The target is a bacterial Pleckstrin homology domain-containing protein from the Terrabacteria group.

Target sequence: MAYIKFKELSKYFDFKLQVKPEELPSYVEEYVEDCEEILIGYKNSKDYVVFTDKKMILFDRDTLAVYYKKIHIFPYRSISSSAINFKPGKVELLFSFDSGYQLHINFVDMNHEKKEVIKQVYKMMMKTTI

Starting minibinder sequence: NSVSDDKDYRVFFIVNEKGDGALVEIIVEFADGESLIVSTKADVGDVEAAIERAMRIARAYIKERQ

Folding the sequences together gives this model.
């Protein structure tokens, strides 16, 4: 049986809420370059994932919300393989990177419209990998 | 051939080449209208091996749904 399996970043991130670029916290801009465009974000109670035209940024805020210990930046060019799995009410994103790291991100409360949005983001990511 | 049984699925693949790189995508369409896309980067000379790897991953996810 062969599938993408997460280890170091094996936190299961369950994102519920779609967040428009203008609604993201102001600190997100610190990690986005001048020529780079924020496409969309997703959040749960304390974490954000942000998709730009060049990279995915995971804001993994721990118990110290003022003190961000884990900010993970994944340039799309570093993706070696991936999967997007559409399920009733859910979407799973799975990545394997050139470094050997693997990442599993879940999206919940996904209606058809939201699924189309993340599908277009996924297609853009894959175009950027080559 | 399209199949409309709930236990059935359709599999397609797309290969997009750019320079000496390629993106192989396996698309699985399930009877309930949901889908799976498995994407793998490869060198152009390795496309067939990449298709095989992507198909193996896709089959694992298909099995997981059963």
């Amino acid at each position: 049986m062969a599938y993408i399996k997460f280890k170091e970043l094996s936190k299961y991130f369950d994102f519920k809420l779609q967040v428009k670029p203008e609604e993201l916290p102001s600190y997100v801009e610190e990690y986005v370059e001048d020529c780079e465009e924020i496409l969309i974000g997703y959040k749960n109670s304390k974490d954000y994932v942000v998709f730009t035209d060049k990279k995915m940024i995971l804001f993994d805020r721990d118990t110290l919300a003022v003190y961000y210990k884990k900010i993970h930046i994944f340039p799309y060019r570093s993706i070696s393989s991936s999967a997007i799995n559409f399920k009733p009410g859910k979407v799973e994103l799975l990545f394997s990177f050139d470094s050997g790291y693997q990442l599993h991100i879940n999206f919940v409360d996904m209606n058809h419209e939201k699924k189309e949005v993340i599908k277009q983001v996924y297609k853009m990511m894959m175009k950027t990998t080559i | 051939n399209s199949v409309s049984d709930d236990k059935d699925y359709r599999v397609f693949f797309i290969v997009n080449e750019k320079g000496d790189g390629a993106l192989v995508e396996i698309i699985v369409e399930f009877a309930d209208g949901e889908s799976l896309i498995v994407s793998t980067k490869a060198d152009v000379g390795d496309v067939e091996a990449a298709i095989e790897r992507a198909m193996r991953i896709a089959r694992a996810y298909i099995k997981e749904r059963q």

All structures and outcomes are computed rather than measured, with each effect judged by how one predicted interface scores against another.

The first design adds K18R/E34L to the starting binder and gives a large predicted loss. Binder Glu34, on strand 3, rests against target Phe86, Lys87 and Pro88 and forms a salt bridge with target Lys115. Leucine retains only the Lys87 and Pro88 contacts. On binder strand 1, Arg18 meets target Ile130 just as lysine does. The missing charge pair is a likely cause, although this design cannot separate the two changes.

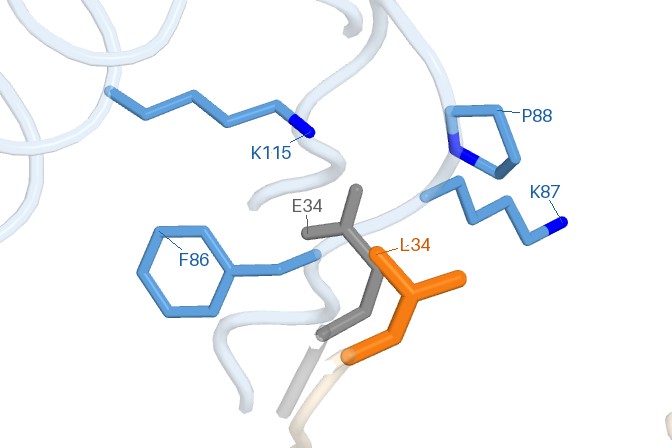
E34L is shown with the old side chain in gray, the new one in orange, and target Phe86, Lys87, Pro88 and Lys115 in blue. These views use one predicted model apiece and draw its polar contacts as dashes; the discussion ignores those that don't recur across predictions.

K41R/R65L is inferior by the score to the starting binder, which remains the current lead. Binder Arg41 preserves lysine's salt bridge with target Asp98 and its hydrogen bonds to the target backbone at Ile79 and Ser80, but not the one at Arg77. On the binder helix, Arg65 hydrogen-bonds to target Asn85 and the Phe86 backbone, whereas leucine merely leans on Asn85. The bridge from binder Glu34 to target Lys115 also disappears, so several lost polar contacts may share the blame.

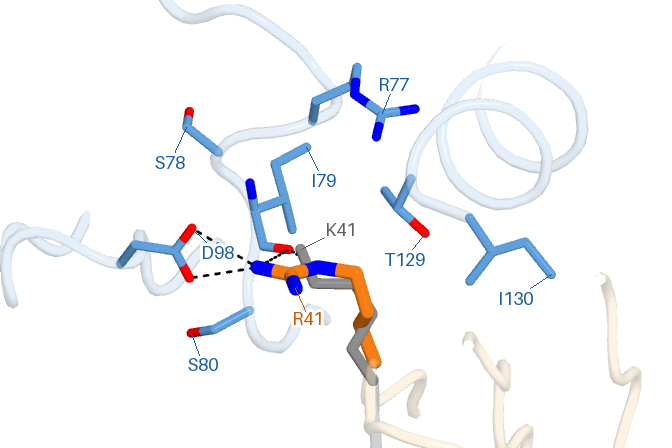
K41R appears among target Arg77, Ile79, Ser80, Asp98, Thr129 and Ile130.

A large predicted loss follows from A22L/I37T. In the current lead, binder Ile37 pairs its backbone with target Ile84 and sets its side chain against target Ile84 and Tyr122, while binder Ala22, on strand 2, only grazes target Ile130. The altered binder cannot be placed reliably on the target, so its contacts are unknown. Threonine may be too small and polar for this hydrophobic patch, or leucine may crowd the binder's own fold.

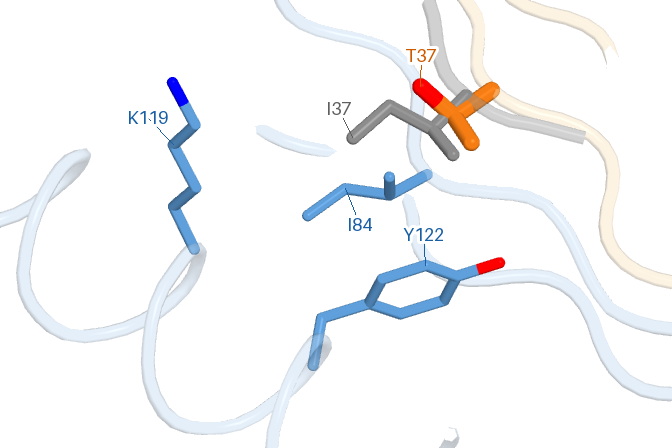
I37T is drawn with target Ile84, Lys119 and Tyr122.

The L23D/L36A design scores as inferior to the current lead. Binder Leu23, on strand 2, covers Met126 and Ile130 at the target's C-terminal end, and binder Leu36, on strand 3, lies against target Asn85. Neither replacement holds a consistent contact, and the binder docks differently. A charge facing nonpolar residues and a shortened side chain could each contribute.

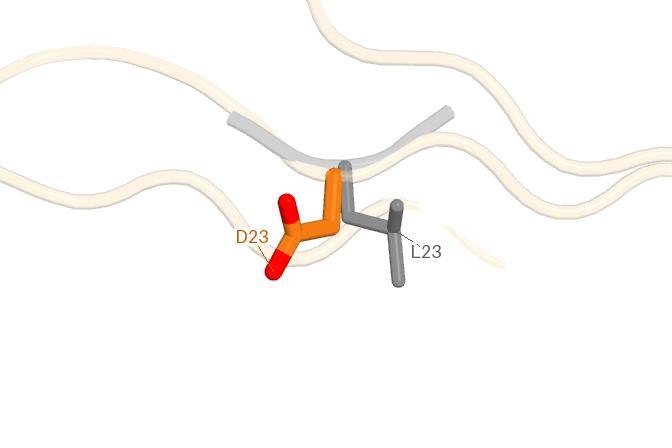
L23D is shown with the old binder laid onto the new pose and no target residue near enough to draw.

With L23V/R65G, the predicted loss is large. Binder Val23 still reaches target Ile130 but no longer Met126, and Gly65 gives up both of arginine's hydrogen bonds to the target. Binder Glu34 also parts from target Phe86 and Lys115, and a new contact between binder Tyr61 and target Ala83 does not compensate. Glycine may additionally loosen the end of the binder helix.

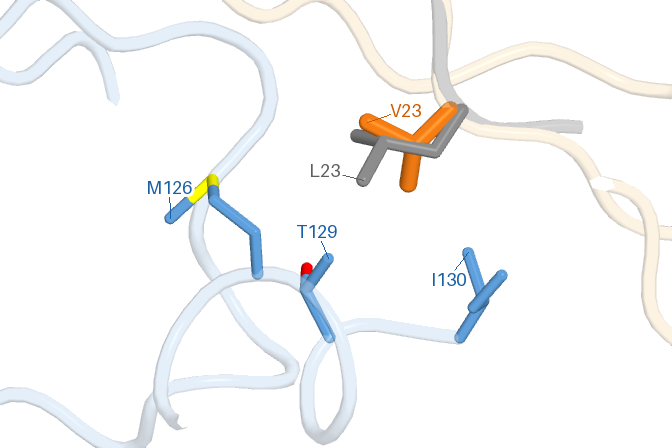
L23V is seen beside target Met126, Thr129 and Ile130.

E34L alone produces a predicted loss. Binder Leu34 keeps the packing against target Phe86, Lys87 and Pro88, and binder Tyr61 even gains a contact with target Phe6. What goes missing is the salt bridge to target Lys115, which suggests that glutamate's charge supplies something that nonpolar packing cannot replace.

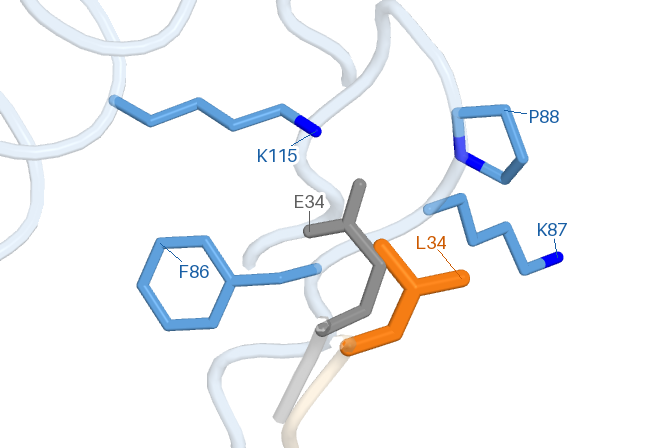
E34L is shown with target Phe86, Lys87, Pro88 and Lys115.

At the same position, E34H is far inferior by the score. Histidine also lies against target Phe86, Lys87 and Pro88, but it has no negative charge to offer target Lys115. In addition, binder Arg65 loses its hydrogen bond to the target Phe86 backbone, which may explain why histidine costs more than leucine.

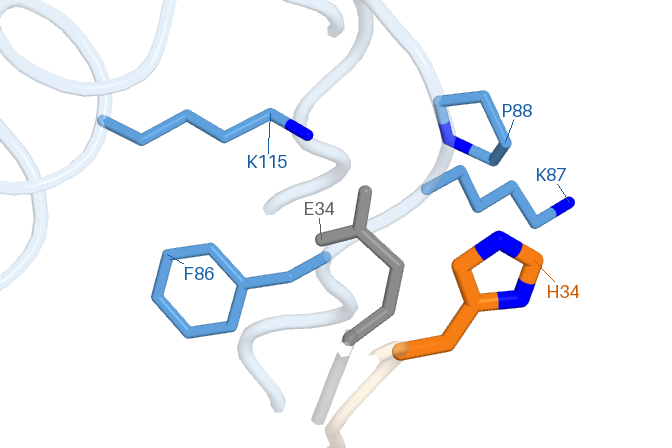
E34H is drawn alongside target Phe86, Lys87, Pro88 and Lys115.

Combining L23N/K41R leads to a large predicted loss. The polar binder Asn23 touches target Ile130 but leaves Met126, and binder Arg41 again lacks the hydrogen bond to the target Arg77 backbone. Binder Thr40 trades packing on target Ser81 for a hydrogen bond, without rescuing the design. Each replacement of binder Leu23 has now forfeited the methionine contact, though always in the company of a second change.

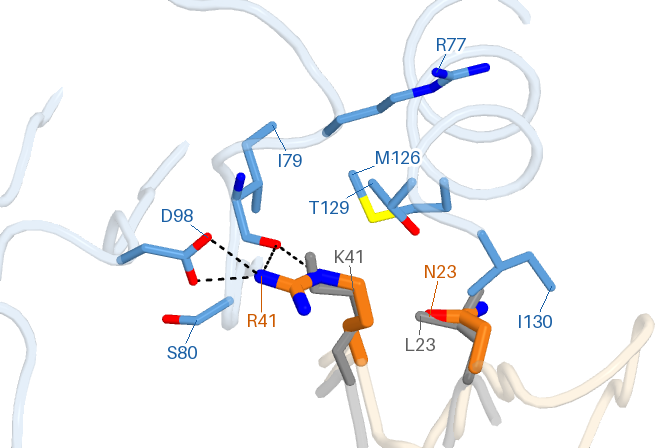
K41R and L23N appear with target Arg77, Ile79, Ser80, Asp98, Met126 and Ile130.

K18R/G21M yields a predicted gain, and both changes are carried forward in what is now the current lead. Binder Gly21, on strand 2, makes no lasting contact with the target, whereas methionine extends a flexible nonpolar side chain onto target Ile130. Binder position 18 touches that same isoleucine as either lysine or arginine. Fuller hydrophobic cover of Ile130 is a plausible explanation, but neither change is tested alone, so the credit belongs to the pair.

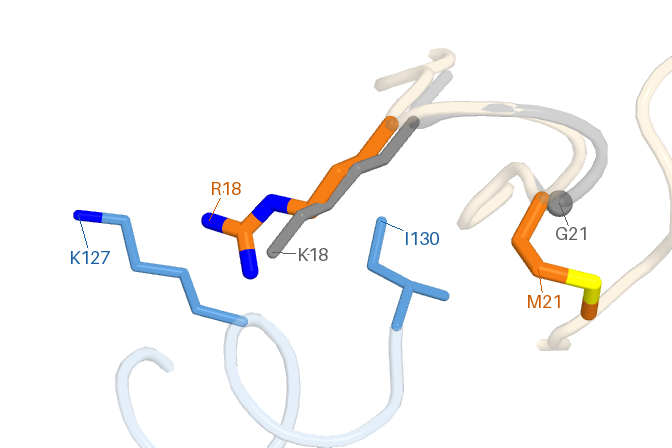
K18R and G21M are shown near target Lys127 and Ile130.

Applied to this new lead, E34L again registers a predicted loss. Binder Leu34 maintains the contacts with target Phe86, Lys87 and Pro88 while dropping the salt bridge to Lys115. The added packing at target Ile130 apparently does not make that charge pair dispensable.

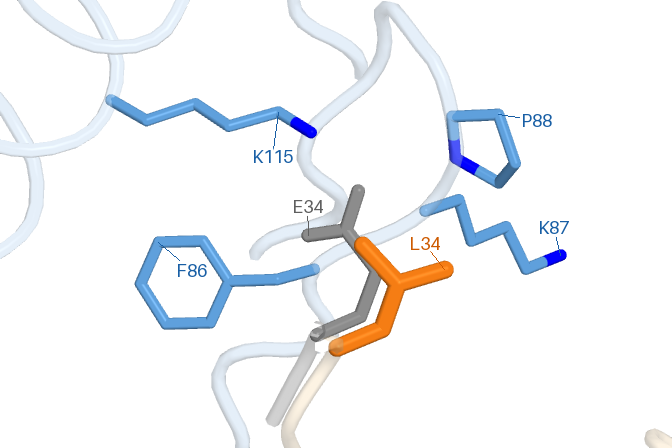
E34L is viewed with target Phe86, Lys87, Pro88 and Lys115.

The single change Y61L is superior by the score and joins K18R/G21M in the current lead. On the binder helix, Tyr61 rests on target Leu94, while the smaller leucine only brushes target Ala83. Elsewhere, binder Thr40 gains a hydrogen bond to target Ser81. Removing the bulky ring may let strand 3 settle better against the target, and leucine suits a helix well, but the contacts at position 61 do not themselves explain the gain.

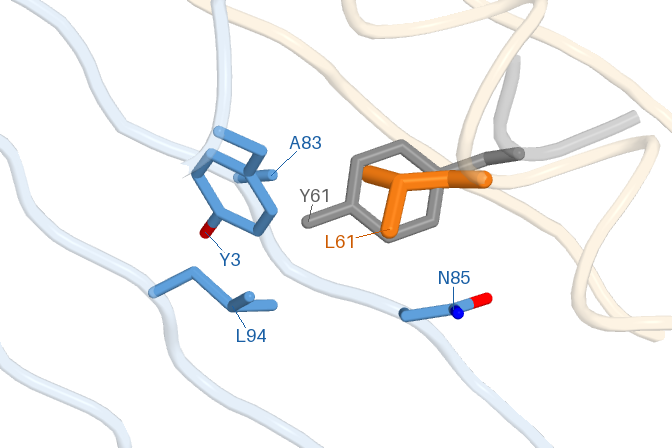
Y61L is drawn among target Tyr3, Ala83, Asn85 and Leu94.

S39Y brings a large predicted loss relative to the updated lead. Binder Ser39, on strand 3, pairs its backbone with target Ser82, touches target Met126 and hydrogen-bonds to target Tyr122. Tyrosine preserves the backbone pairing and contacts both Tyr122 and Met126, but the hydrogen bond to Tyr122 is gone. This spot beside the target helix seems to suit a short hydroxyl side chain much better than a large ring.

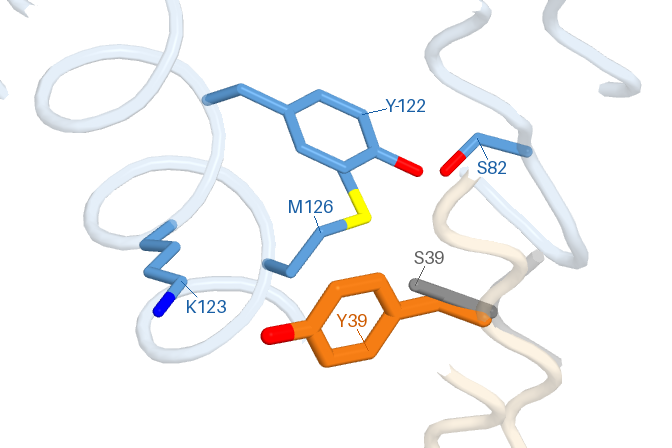
S39Y is shown next to target Ser82, Tyr122, Lys123 and Met126.

By the score, L36F/R56Y is inferior to the current lead. Binder Phe36 lies on target Asn85 as leucine does, and Tyr56 on the binder helix reaches target Tyr3, where arginine has no persistent partner. Meanwhile, binder Glu34 loses contact with target Phe86. The phenyl ring might disturb that end of strand 3, though either change could be responsible.

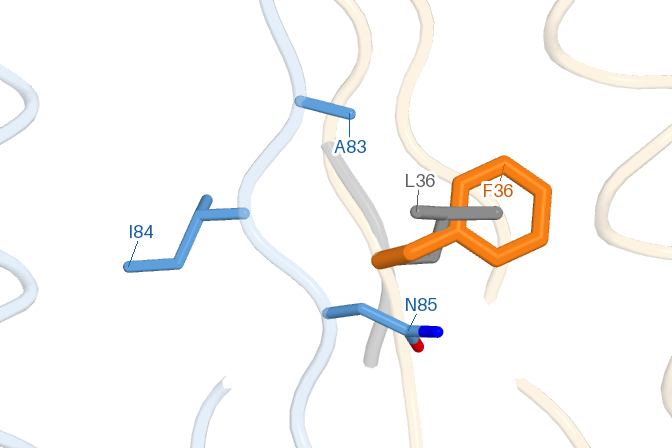
L36F appears beside target Ala83, Ile84 and Asn85.

For S39Q, the result is a predicted loss. Binder Gln39 keeps the backbone bond to target Ser82 and sits against target Tyr122 and Met126, yet it fails to reproduce serine's hydrogen bond to Tyr122. Binder Arg18 also slips off target Ile130. Polarity alone therefore seems insufficient, and serine's short reach probably matters too.

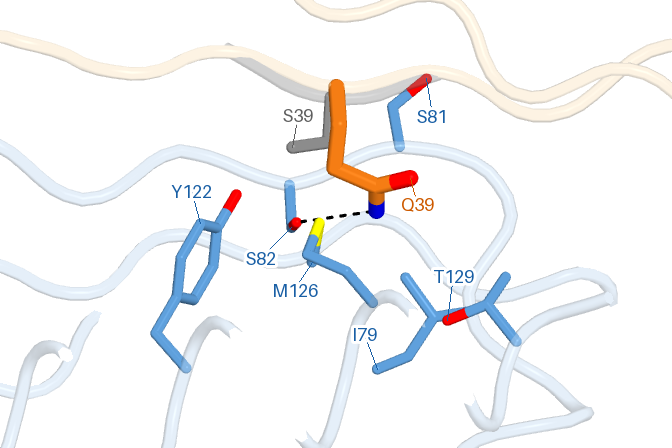
S39Q is drawn with target Ile79, Ser81, Ser82, Tyr122, Met126 and Thr129.

The E34L/S39Y design is far inferior by the score. As in the corresponding single changes, binder Leu34 lacks the salt bridge to target Lys115 and binder Tyr39 lacks the hydrogen bond to target Tyr122. Binder Lys41 also loses its contact with target Thr129. Both new side chains still lie against the target, which appears to be a poor exchange for two specific polar interactions.

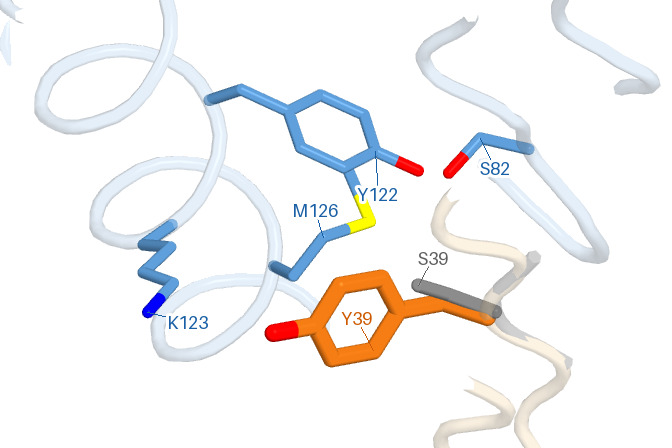
S39Y is seen with target Ser82, Tyr122, Lys123 and Met126.

I57Q comes out as a predicted loss and is not kept. Position 57 on the binder helix only skims target Ser81, whether it holds isoleucine or glutamine, but binder Thr40 loses its hydrogen bond to that serine. The effect may be indirect, with the hydrophobic isoleucine helping to hold the helix and strand 3 in place.

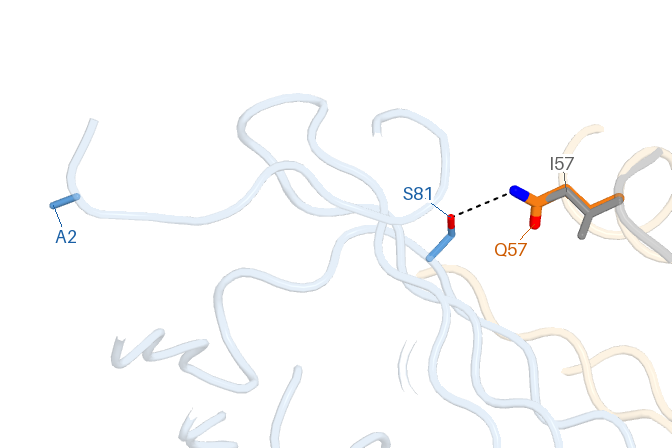
I57Q is shown near target Ala2 and Ser81.

The best design overall carries K18R/G21M/Y61L. It is far superior to the starting binder by the score, and its interface is predicted with confidence.

Final sequence: NSVSDDKDYRVFFIVNERGDMALVEIIVEFADGESLIVSTKADVGDVEAAIERAMRIARALIKERQ

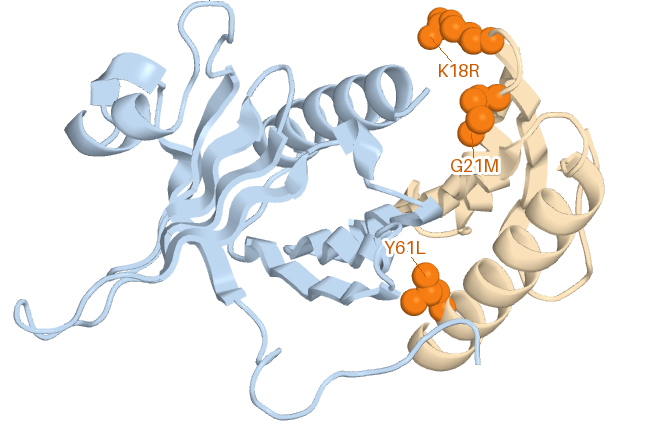
The whole final complex is shown with the target in pale blue, the binder in pale orange and the side chains that differ from the start as orange spheres.

The predictions favor a binder whose strand 3 pairs with the target strand, using the backbones of binder Ser35, Ile37, Ser39 and Lys41 to bond with target Phe86, Ile84, Ser82 and Ser80, respectively. Single changes give the firmest side-chain preferences: a negatively charged binder Glu34 facing target Lys115, a small hydroxyl-bearing binder Ser39 facing target Tyr122, and, on the binder helix, leucine over tyrosine at 61 and isoleucine over glutamine at 57.

Paired changes suggest, less firmly, hydrophobic cover from binder Leu23 over target Met126 and Ile130, from binder Met21 together with Arg18 over target Ile130, and from binder Ile37 over target Ile84 and Tyr122. They also support keeping binder Lys41 for target Asp98 and the nearby loop backbone, and binder Arg65 for target Asn85 and Phe86. The predictions disfavor removing the charge at binder position 34, enlarging the side chain at 39, and placing shorter or polar residues against the target's hydrophobic patches.